Side-chain swaps in a minibinder against Molpadia arenicola globin D

An arginine stood out on the target, coelomic globin D from Molpadia arenicola, lying between two helices of a 79-residue minibinder and beside a leucine-rich patch. Nothing was tested at the bench: all structures and effects on binding were computed.

Target sequence: GATQSFQSVGDLTPAEKDLIRSTWDQLMTHRTGFVADVFIRIFHNDPTAQRKFPQMAGLSPAELRTSRQMHAHAIRVSALMTTYIDEMDTEVLPELLATLTRTHDKNHVGKKNYDLFGKVLMEAIKAELGVGFTKQVHDAWAKTFAIVQGVLITKHAS

Starting binder: PRTVDEARRRAYVLAFRYLAILPYGDEPSPELTREAAEALDELARVAPDDPQKQAQVEYYREAMRVTEAEIRAARAARQ

Computed backbone of the complex, before any changes:
Amino acid sequence: GATQSFQSVGDLTPAEKDLIRSTWDQLMTHRTGFVADVFIRIFHNDPTAQRKFPQMAGLSPAELRTSRQMHAHAIRVSALMTTYIDEMDTEVLPELLATLTRTHDKNHVGKKNYDLFGKVLMEAIKAELGVGFTKQVHDAWAKTFAIVQGVLITKHAS
Amino acid sequence: PRTVDEARRRAYVLAFRYLAILPYGDEPSPELTREAAEALDELARVAPDDPQKQAQVEYYREAMRVTEAEIRAARAARQ
Repeated sequence: GATQSFQSVGDLTPAEKDLIRSTWDQLMTHRTGFVADVFIRIFHNDPTAQRKFPQMAGLSPAELRTSRQMHAHAIRVSALMTTYIDEMDTEVLPELLATLTRTHDKNHVGKKNYDLFGKVLMEAIKAELGVGFTKQVHDAWAKTFAIVQGVLITKHAS
Repeated sequence: PRTVDEARRRAYVLAFRYLAILPYGDEPSPELTREAAEALDELARVAPDDPQKQAQVEYYREAMRVTEAEIRAARAARQ
């Protein structure tokens, strides 16, 4: 079936969208630090994922956290995530998803990579929000990521 | 002339396209770079009293500036 059509932005309630936006505002207090932490966690769990980012591929774990390359990457990803969250219920969303699909397909990003990103994302949000990481917040973020992941993994060559 | 809403849509789509390219080693075309920058300038101009949009424009500009510096550095390293 068409699992994308069952996991769309319309599946998020207004309350869930509000939670995403309010918690993202909190996370963006440490904008580049939060995103850098996510990617450091990813590269720790799967060092082969680091090779997909040529600007950082040769950096050791000790070098990553303070590197200009990670700082620039975190700035870019923060801007992309903010745009998605701000525009996820507008007419802009299909063009954003099309962009992400093209770049991820070209670079052979697959289910294993998305599953790890999703897991790490939840862990990083929990670490930052502490007691504020309620079940409702968790579920809102999990739904949001599942929507994006569903779109990104739908069309692949067999 | 574009409305604020049209300028937002154009700026965010083009800036998003620009920023999504480099993480995986590709470089944006000069045309995309120019169009994204122009779209951000237009949004800033048509929404002068909208602090949220102004802040997002400035963040995109910063992201583009650091990206251009990385592209320049990468080209120099290949010399």

That arginine, target Arg76, met binder Leu19 and Leu22 from helix 1, and Thr67 and Glu70 from helix 3. Binder Phe16 covered the target's Leu80, Leu96 and Leu100. In the contacts below, the binder residue comes first and its target partners follow.

1. R8Y/D26Y/V66Q replaced helix 1's Arg8, salt-bridged to target Glu87 and Glu91, loop residue Asp26, paired with Lys106, and helix 3's Val66, resting on Ala72. The candidate ranked far lower than the start. Tyr8 only grazed the target, Tyr26 hydrogen-bonded to the Lys106 backbone, and Gln66 stayed on Ala72. The lost charge pairs probably outweighed what the rings added.

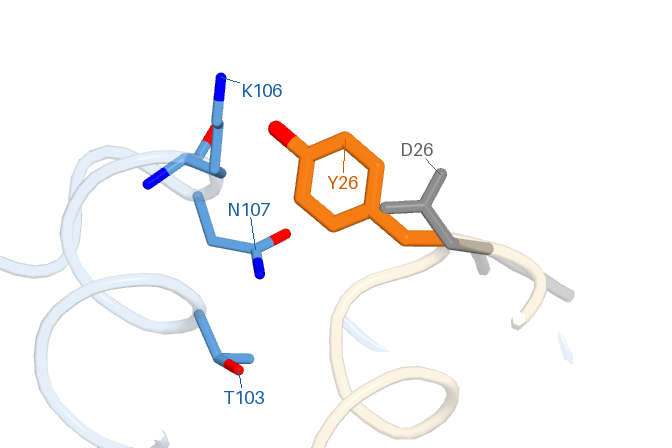
D26Y near target Thr103, Lys106 and Asn107, with the old side chain gray, the new one orange and target residues blue. Each close-up shows one of several predicted models, with close polar atoms joined by dashes; only those that persist from model to model count as bonds in the text.

2. Y59Q/A73R altered helix 3, where Tyr59 lay against target Arg31, Ser78 and Ala79, and Ala73 had no regular partner. The modelled interaction got stronger, and this became the working design. Gln59 kept only Ala79, while Arg73 leaned on Arg68 despite their like charges. Binder Glu70 switched its salt bridge from Arg76 to Arg68, perhaps easing that repulsion.

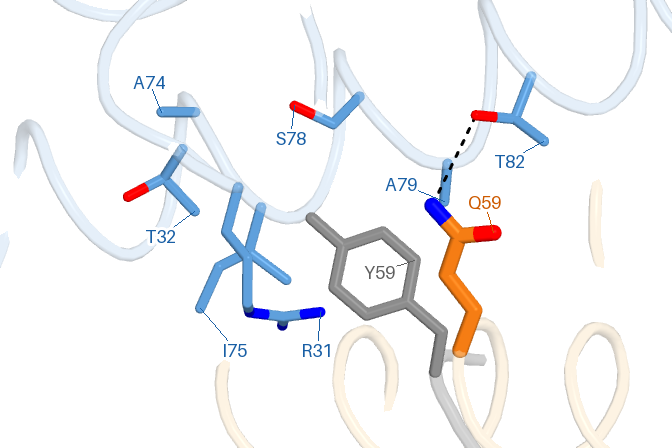
Y59Q beside target Arg31, Ser78 and Ala79.

3. In Y24F/A63V/A69E, Tyr24 at the end of helix 1 had touched target Phe53, Ala63 had touched Arg76, and Ala69 had been free. The combination was predicted to be deleterious. Phe24 reached further, to His104 and Asn107 among others, Val63 added Ile75, and Glu69 skimmed Arg68. Binder Gln59 and Tyr60 lost packing, however, suggesting that helix 3 sat less well.

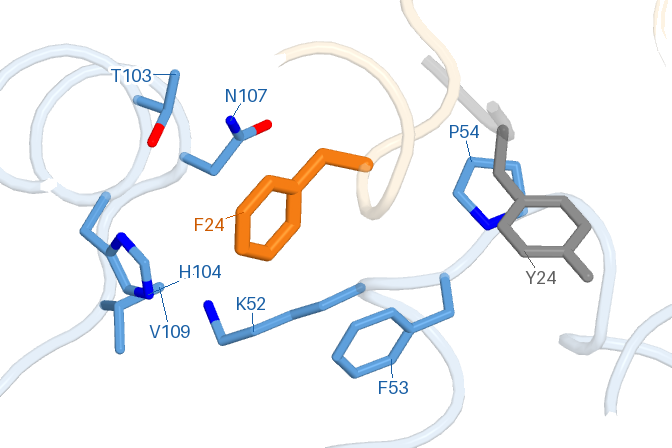
Y24F near target Phe53, His104 and Asn107, with the old binder laid onto the new pose.

4. P23S/A63V changed helix 1's Pro23, which brushed target Arg76, and Ala63, which rested on it. This candidate ranked lower. Ser23 made a backbone hydrogen bond to His73, and Val63 again added Ile75. The same packing losses recurred at binder Gln59 and Tyr60, so a branched valine may have crowded helix 3.

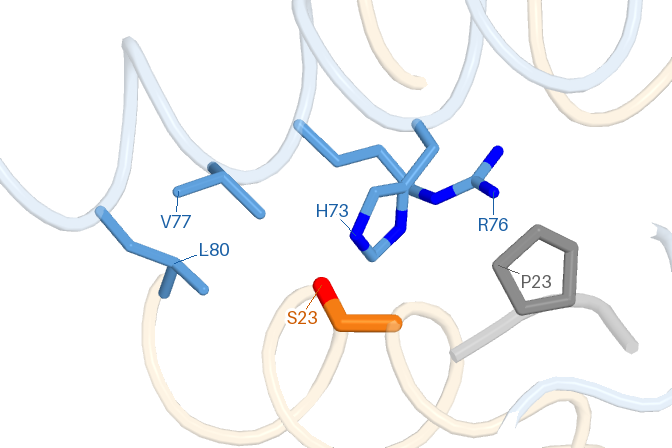
P23S near target His73 and Arg76, with the old binder superposed on the new pose.

5. L19T/P23S/Q56A exchanged Leu19, against target Arg76 and Leu80, along with Pro23 and Gln56, which grazed Arg76 and Asp86 respectively. It ranked slightly higher and was carried forward. Thr19 kept both partners, Ser23 made glancing contacts, and Ala56 made none consistently. Binder Ala20 reached Leu80, and Thr67 and Glu70 regained Arg76, as though smaller side chains let the helices settle.

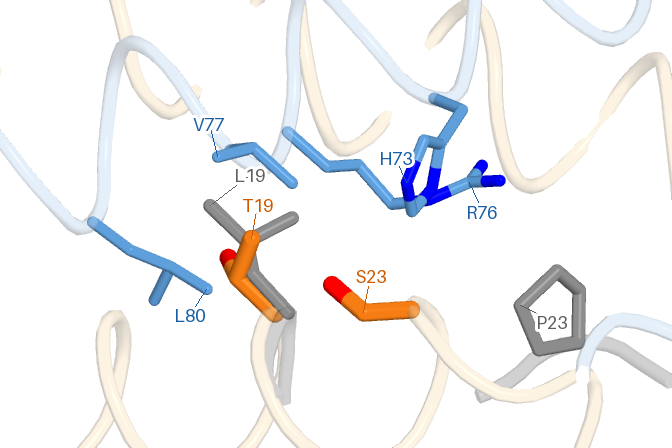
P23S and L19T near target Arg76 and Leu80, with the old binder overlaid on the new pose.

6. F16L/Y24S/Y60W involved three aromatics: Phe16 on the leucine patch, Tyr24 now nestled among target Phe53, His104 and Asn107, and Tyr60 hydrogen-bonded to Thr83. The modelled interaction got weaker. Leu16 lost Thr83 and Leu100, Ser24 turned to Lys106, and Trp60 retained the hydrogen bond. Thinner hydrophobic cover was a plausible cause, although no swap was isolated.

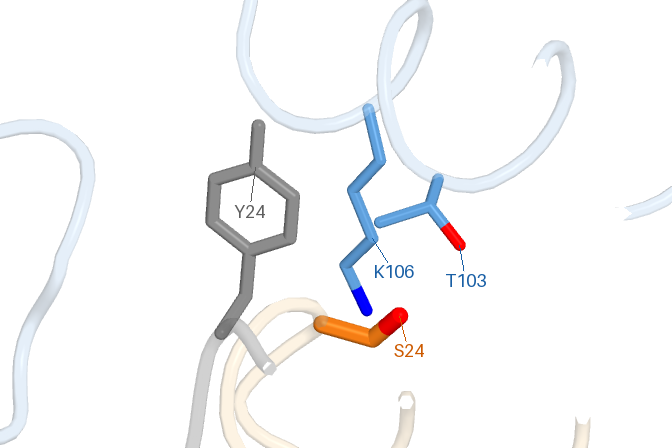
Y24S near target Thr103 and Lys106, with the old binder laid onto the new pose.

7. R8F/Y24P/E70W replaced Arg8 and Glu70, paired with the target's glutamates and Arg76 respectively, and Tyr24, hydrogen-bonded to His104. Together the swaps were predicted to be harmful. Phe8 hardly reached Glu87, Pro24 had no lasting contact, and Trp70 lay on Gln55 and Arg76. Aromatic bulk seemed a poor substitute for complementary charge.

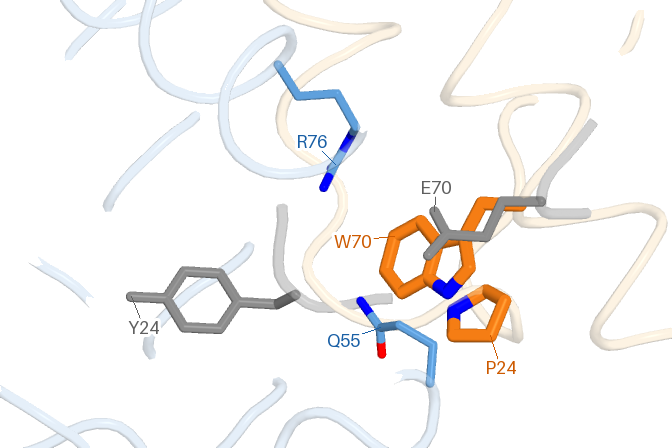
Y24P and E70W with target Gln55 and Arg76, the old binder superposed on the new pose.

8. P1M/Y24F/E62L changed the free terminal Pro1, Tyr24 in its niche by target His104, and Glu62, which bridged to Arg31 and touched Ile75. The predicted effect was neutral, so the working design stood. Met1 stayed clear, Phe24 kept most of the ring's packing, and Leu62 held Ile75. Neither the tyrosine hydroxyl nor that salt bridge appeared essential.

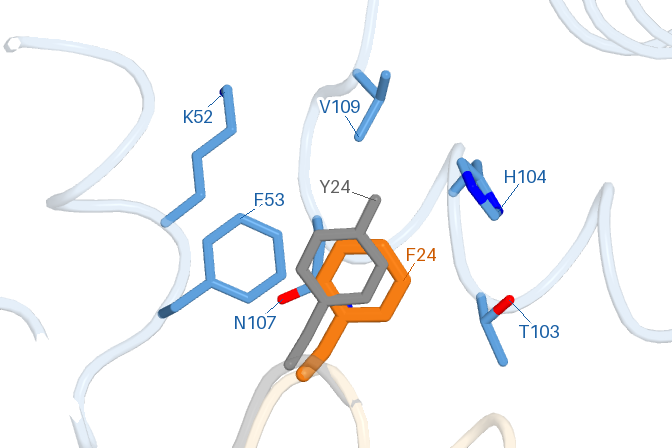
Y24F among target Phe53, Thr103, His104 and Val109.

9. Before T19Q/Y24E/E70N, Thr19 lay on target Arg76 and Leu80, Tyr24 filled its niche, and Glu70 paired with Arg76. The modelled interaction got much weaker. Gln19 kept its partners, Glu24 hydrogen-bonded to His104 and Asn107 but left Phe53 and Val109, and Asn70 bonded to the Arg68 backbone. Partly burying a carboxylate while losing a salt bridge may have been costly.

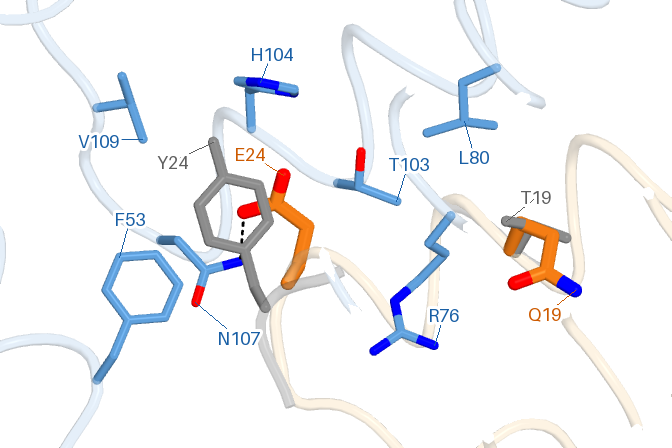
Y24E and T19Q with target Arg76, Leu80, His104 and Asn107.

10. R9Q/A74R exchanged Arg9, which paired with target Glu91 and touched Val92, and the unengaged Ala74 on helix 3. The candidate ranked about level and was not kept. Gln9 hydrogen-bonded to Glu91 and stayed on Val92, probably an adequate replacement, while Arg74 merely brushed Gln55.

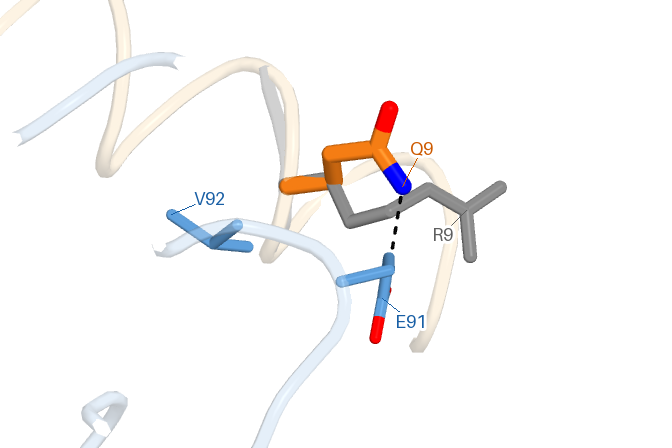
R9Q beside target Glu91 and Val92.

11. Y24G/A37M/T67D covered Tyr24 by target His104, Ala37 off the interface on helix 2, and Thr67, hydrogen-bonded to Arg76. The set was predicted to be harmless but was not adopted. Gly24 made backbone hydrogen bonds to Lys106 and Asn107, Met37 remained free, and Asp67 took over the salt bridge to Arg76. These polar contacts may have offset the missing ring.

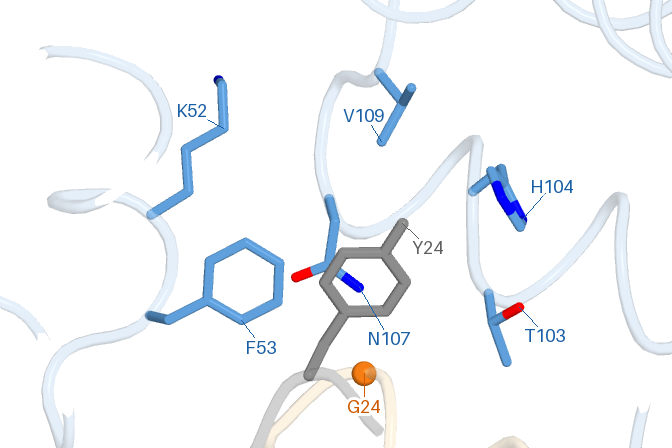
Y24G near target Phe53, His104 and Asn107.

12. Y24M/E62P/T67E replaced Tyr24, Glu62 and Thr67, whose polar partners were target His104, Arg31 and Arg76 respectively. It ranked slightly lower. Met24 held only His104 and Asn107, Pro62 kept Ile75, and Glu67 paired with Arg76. Proline may have strained helix 3, and binder Arg8 and Asp26 also lost salt bridges.

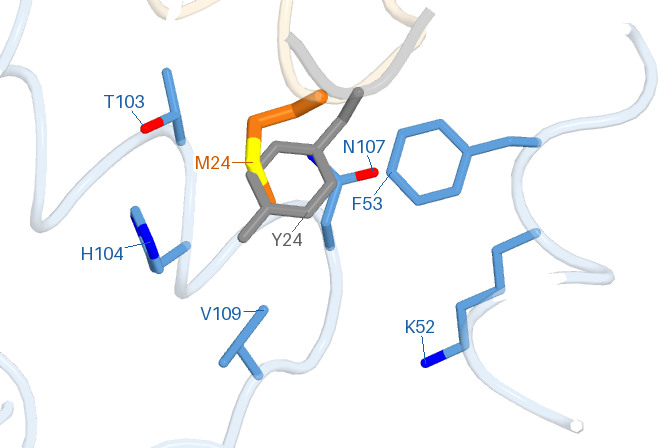
Y24M near target Phe53, His104 and Asn107.

13. Y24F/Y60F/T67S changed Tyr24, Tyr60 and Thr67, hydrogen-bonded in turn to target His104, Thr83 and Arg76. The swaps were predicted to be beneficial, and all entered the working design. Phe24 stayed in the niche, Phe60 lay against Ala79 and Thr83, and Ser67 preserved the bond to Arg76. Burying fewer hydroxyls may have helped, but the contacts changed too little to explain the gain.

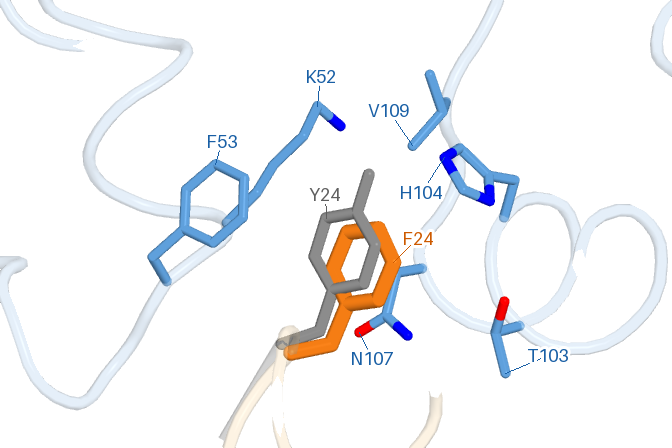
Y24F among target Phe53, His104, Asn107 and Val109.

14. D26E/F60Y/E62L altered Asp26, paired with target Lys106, Phe60 on Ala79 and Thr83, and Glu62, paired with Arg31. The modelled interaction was essentially unchanged, and the working design stayed. Glu26 kept its salt bridge, Tyr60 regained the Thr83 hydrogen bond, and Leu62 touched Ile75. This tolerance argued against crediting the previous gain to binder Phe60 alone.

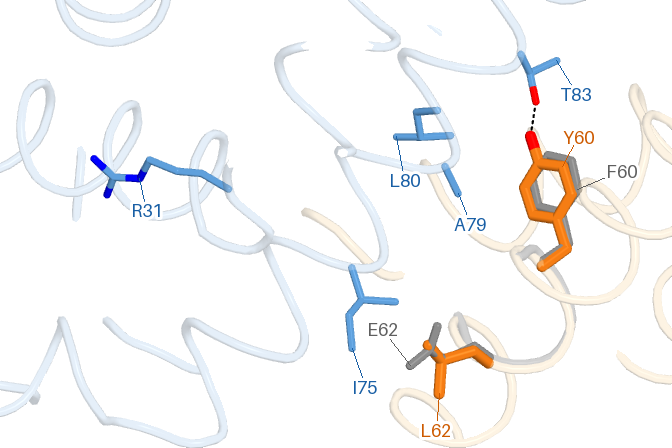
F60Y and E62L with target Arg31, Ile75, Ala79 and Thr83.

15. R9V/Y12H/F24H ran along helix 1, where Arg9 met target Glu91 and Val92, Tyr12 covered Thr83 and Glu87, and Phe24 occupied the niche. It was predicted to be neutral and went no further. Val9 kept Val92 and His24 only Asn107, but His12 added a hydrogen bond to Glu87, possibly balancing the losses.

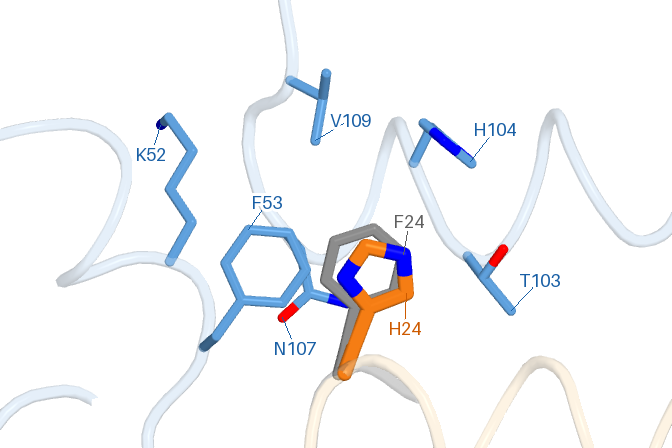
F24H near target Phe53, His104 and Asn107.

16. S23A/D26E exchanged Ser23, whose backbone bonded to target Gln55, and Asp26, paired with Lys106. The ranking hardly moved, and neither swap was retained. Ala23 and Glu26 preserved both interactions, presumably because one needed only backbone and the other only a carboxylate.

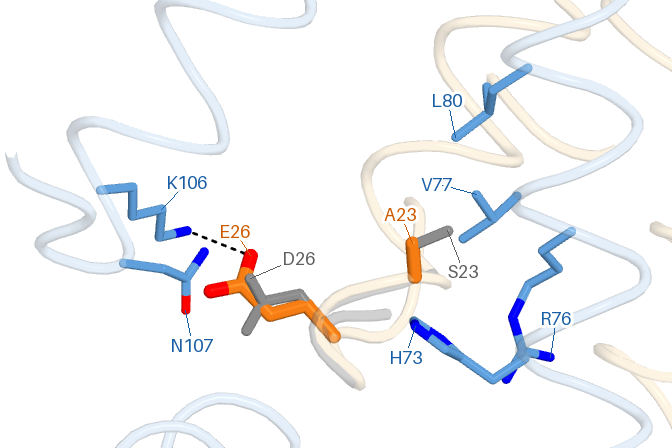
S23A and D26E with target His73, Arg76 and Lys106.

17. A20W/Q59L/E70Y replaced Ala20 on target Leu80, Gln59 on Ala79 and Thr82, and Glu70, bridged to Arg76. This candidate ranked lower. Trp20 extended to Thr99, Leu100, Thr103 and Leu152, Leu59 kept its partners, and Tyr70 moved to Gln55. The extra packing apparently could not repay the salt bridges lost from binder positions 70 and 17.

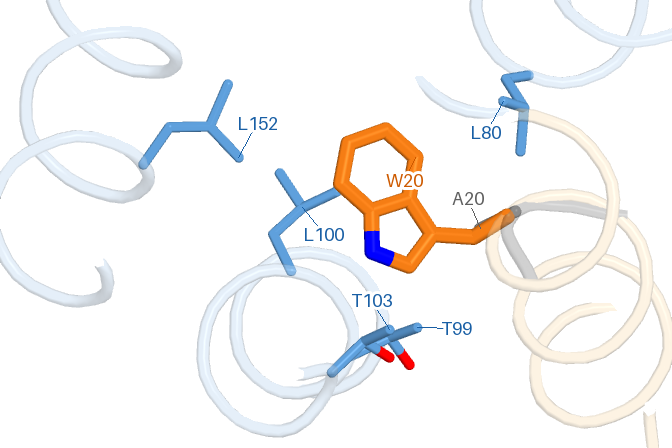
A20W among target Leu80, Thr99, Leu100, Thr103 and Leu152.

Candidate 13 was the best overall. Carrying L19T/P23S/Y24F/Q56A/Y59Q/Y60F/T67S/A73R, it ranked far higher than the start, and its interface was predicted with confidence.

Final binder: PRTVDEARRRAYVLAFRYTAILSFGDEPSPELTREAAEALDELARVAPDDPQKQAAVEQFREAMRVSEAEIRRARAARQ

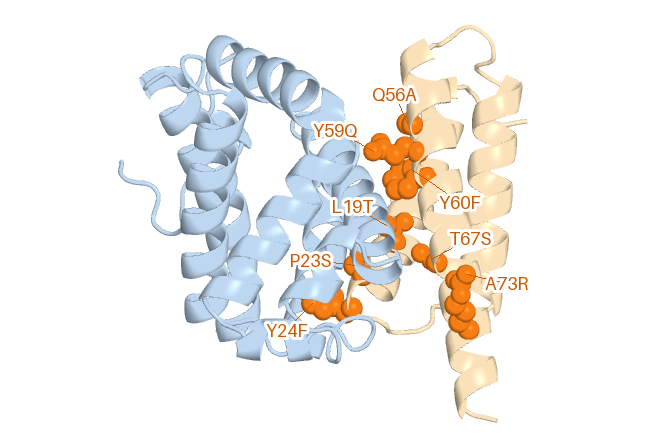
The final complex, with the target pale blue, the binder pale orange and side chains that differ from the start as orange spheres.

The predictions favored a hydrophobic center flanked by complementary charges. In the center, binder Phe16 covered the leucine patch, compact Thr19 and Ala20 met Leu80, and an aromatic at 60 sat by Ala79 and Thr83. Around it, binder Arg8 paired with Glu87 and Glu91, Arg17 with Glu95, and either acid at 26 with Lys106. Target Arg76 was best accommodated by the binder's small Ala63, a hydrogen-bonding residue at 67 and a nearby carboxylate, Glu70 in the final design.

Binder position 24 packed broadly as phenylalanine, although glycine and histidine were tolerated alongside other swaps, and positions 9 and 62 did not appear to need their charges. The predictions disfavored candidates that replaced binder Arg8 or Glu70 with uncharged residues, shrank Phe16, or introduced Val63, Glu24 or a helical proline at 24 or 62. Because swaps always came in groups, each of these preferences remained an inference.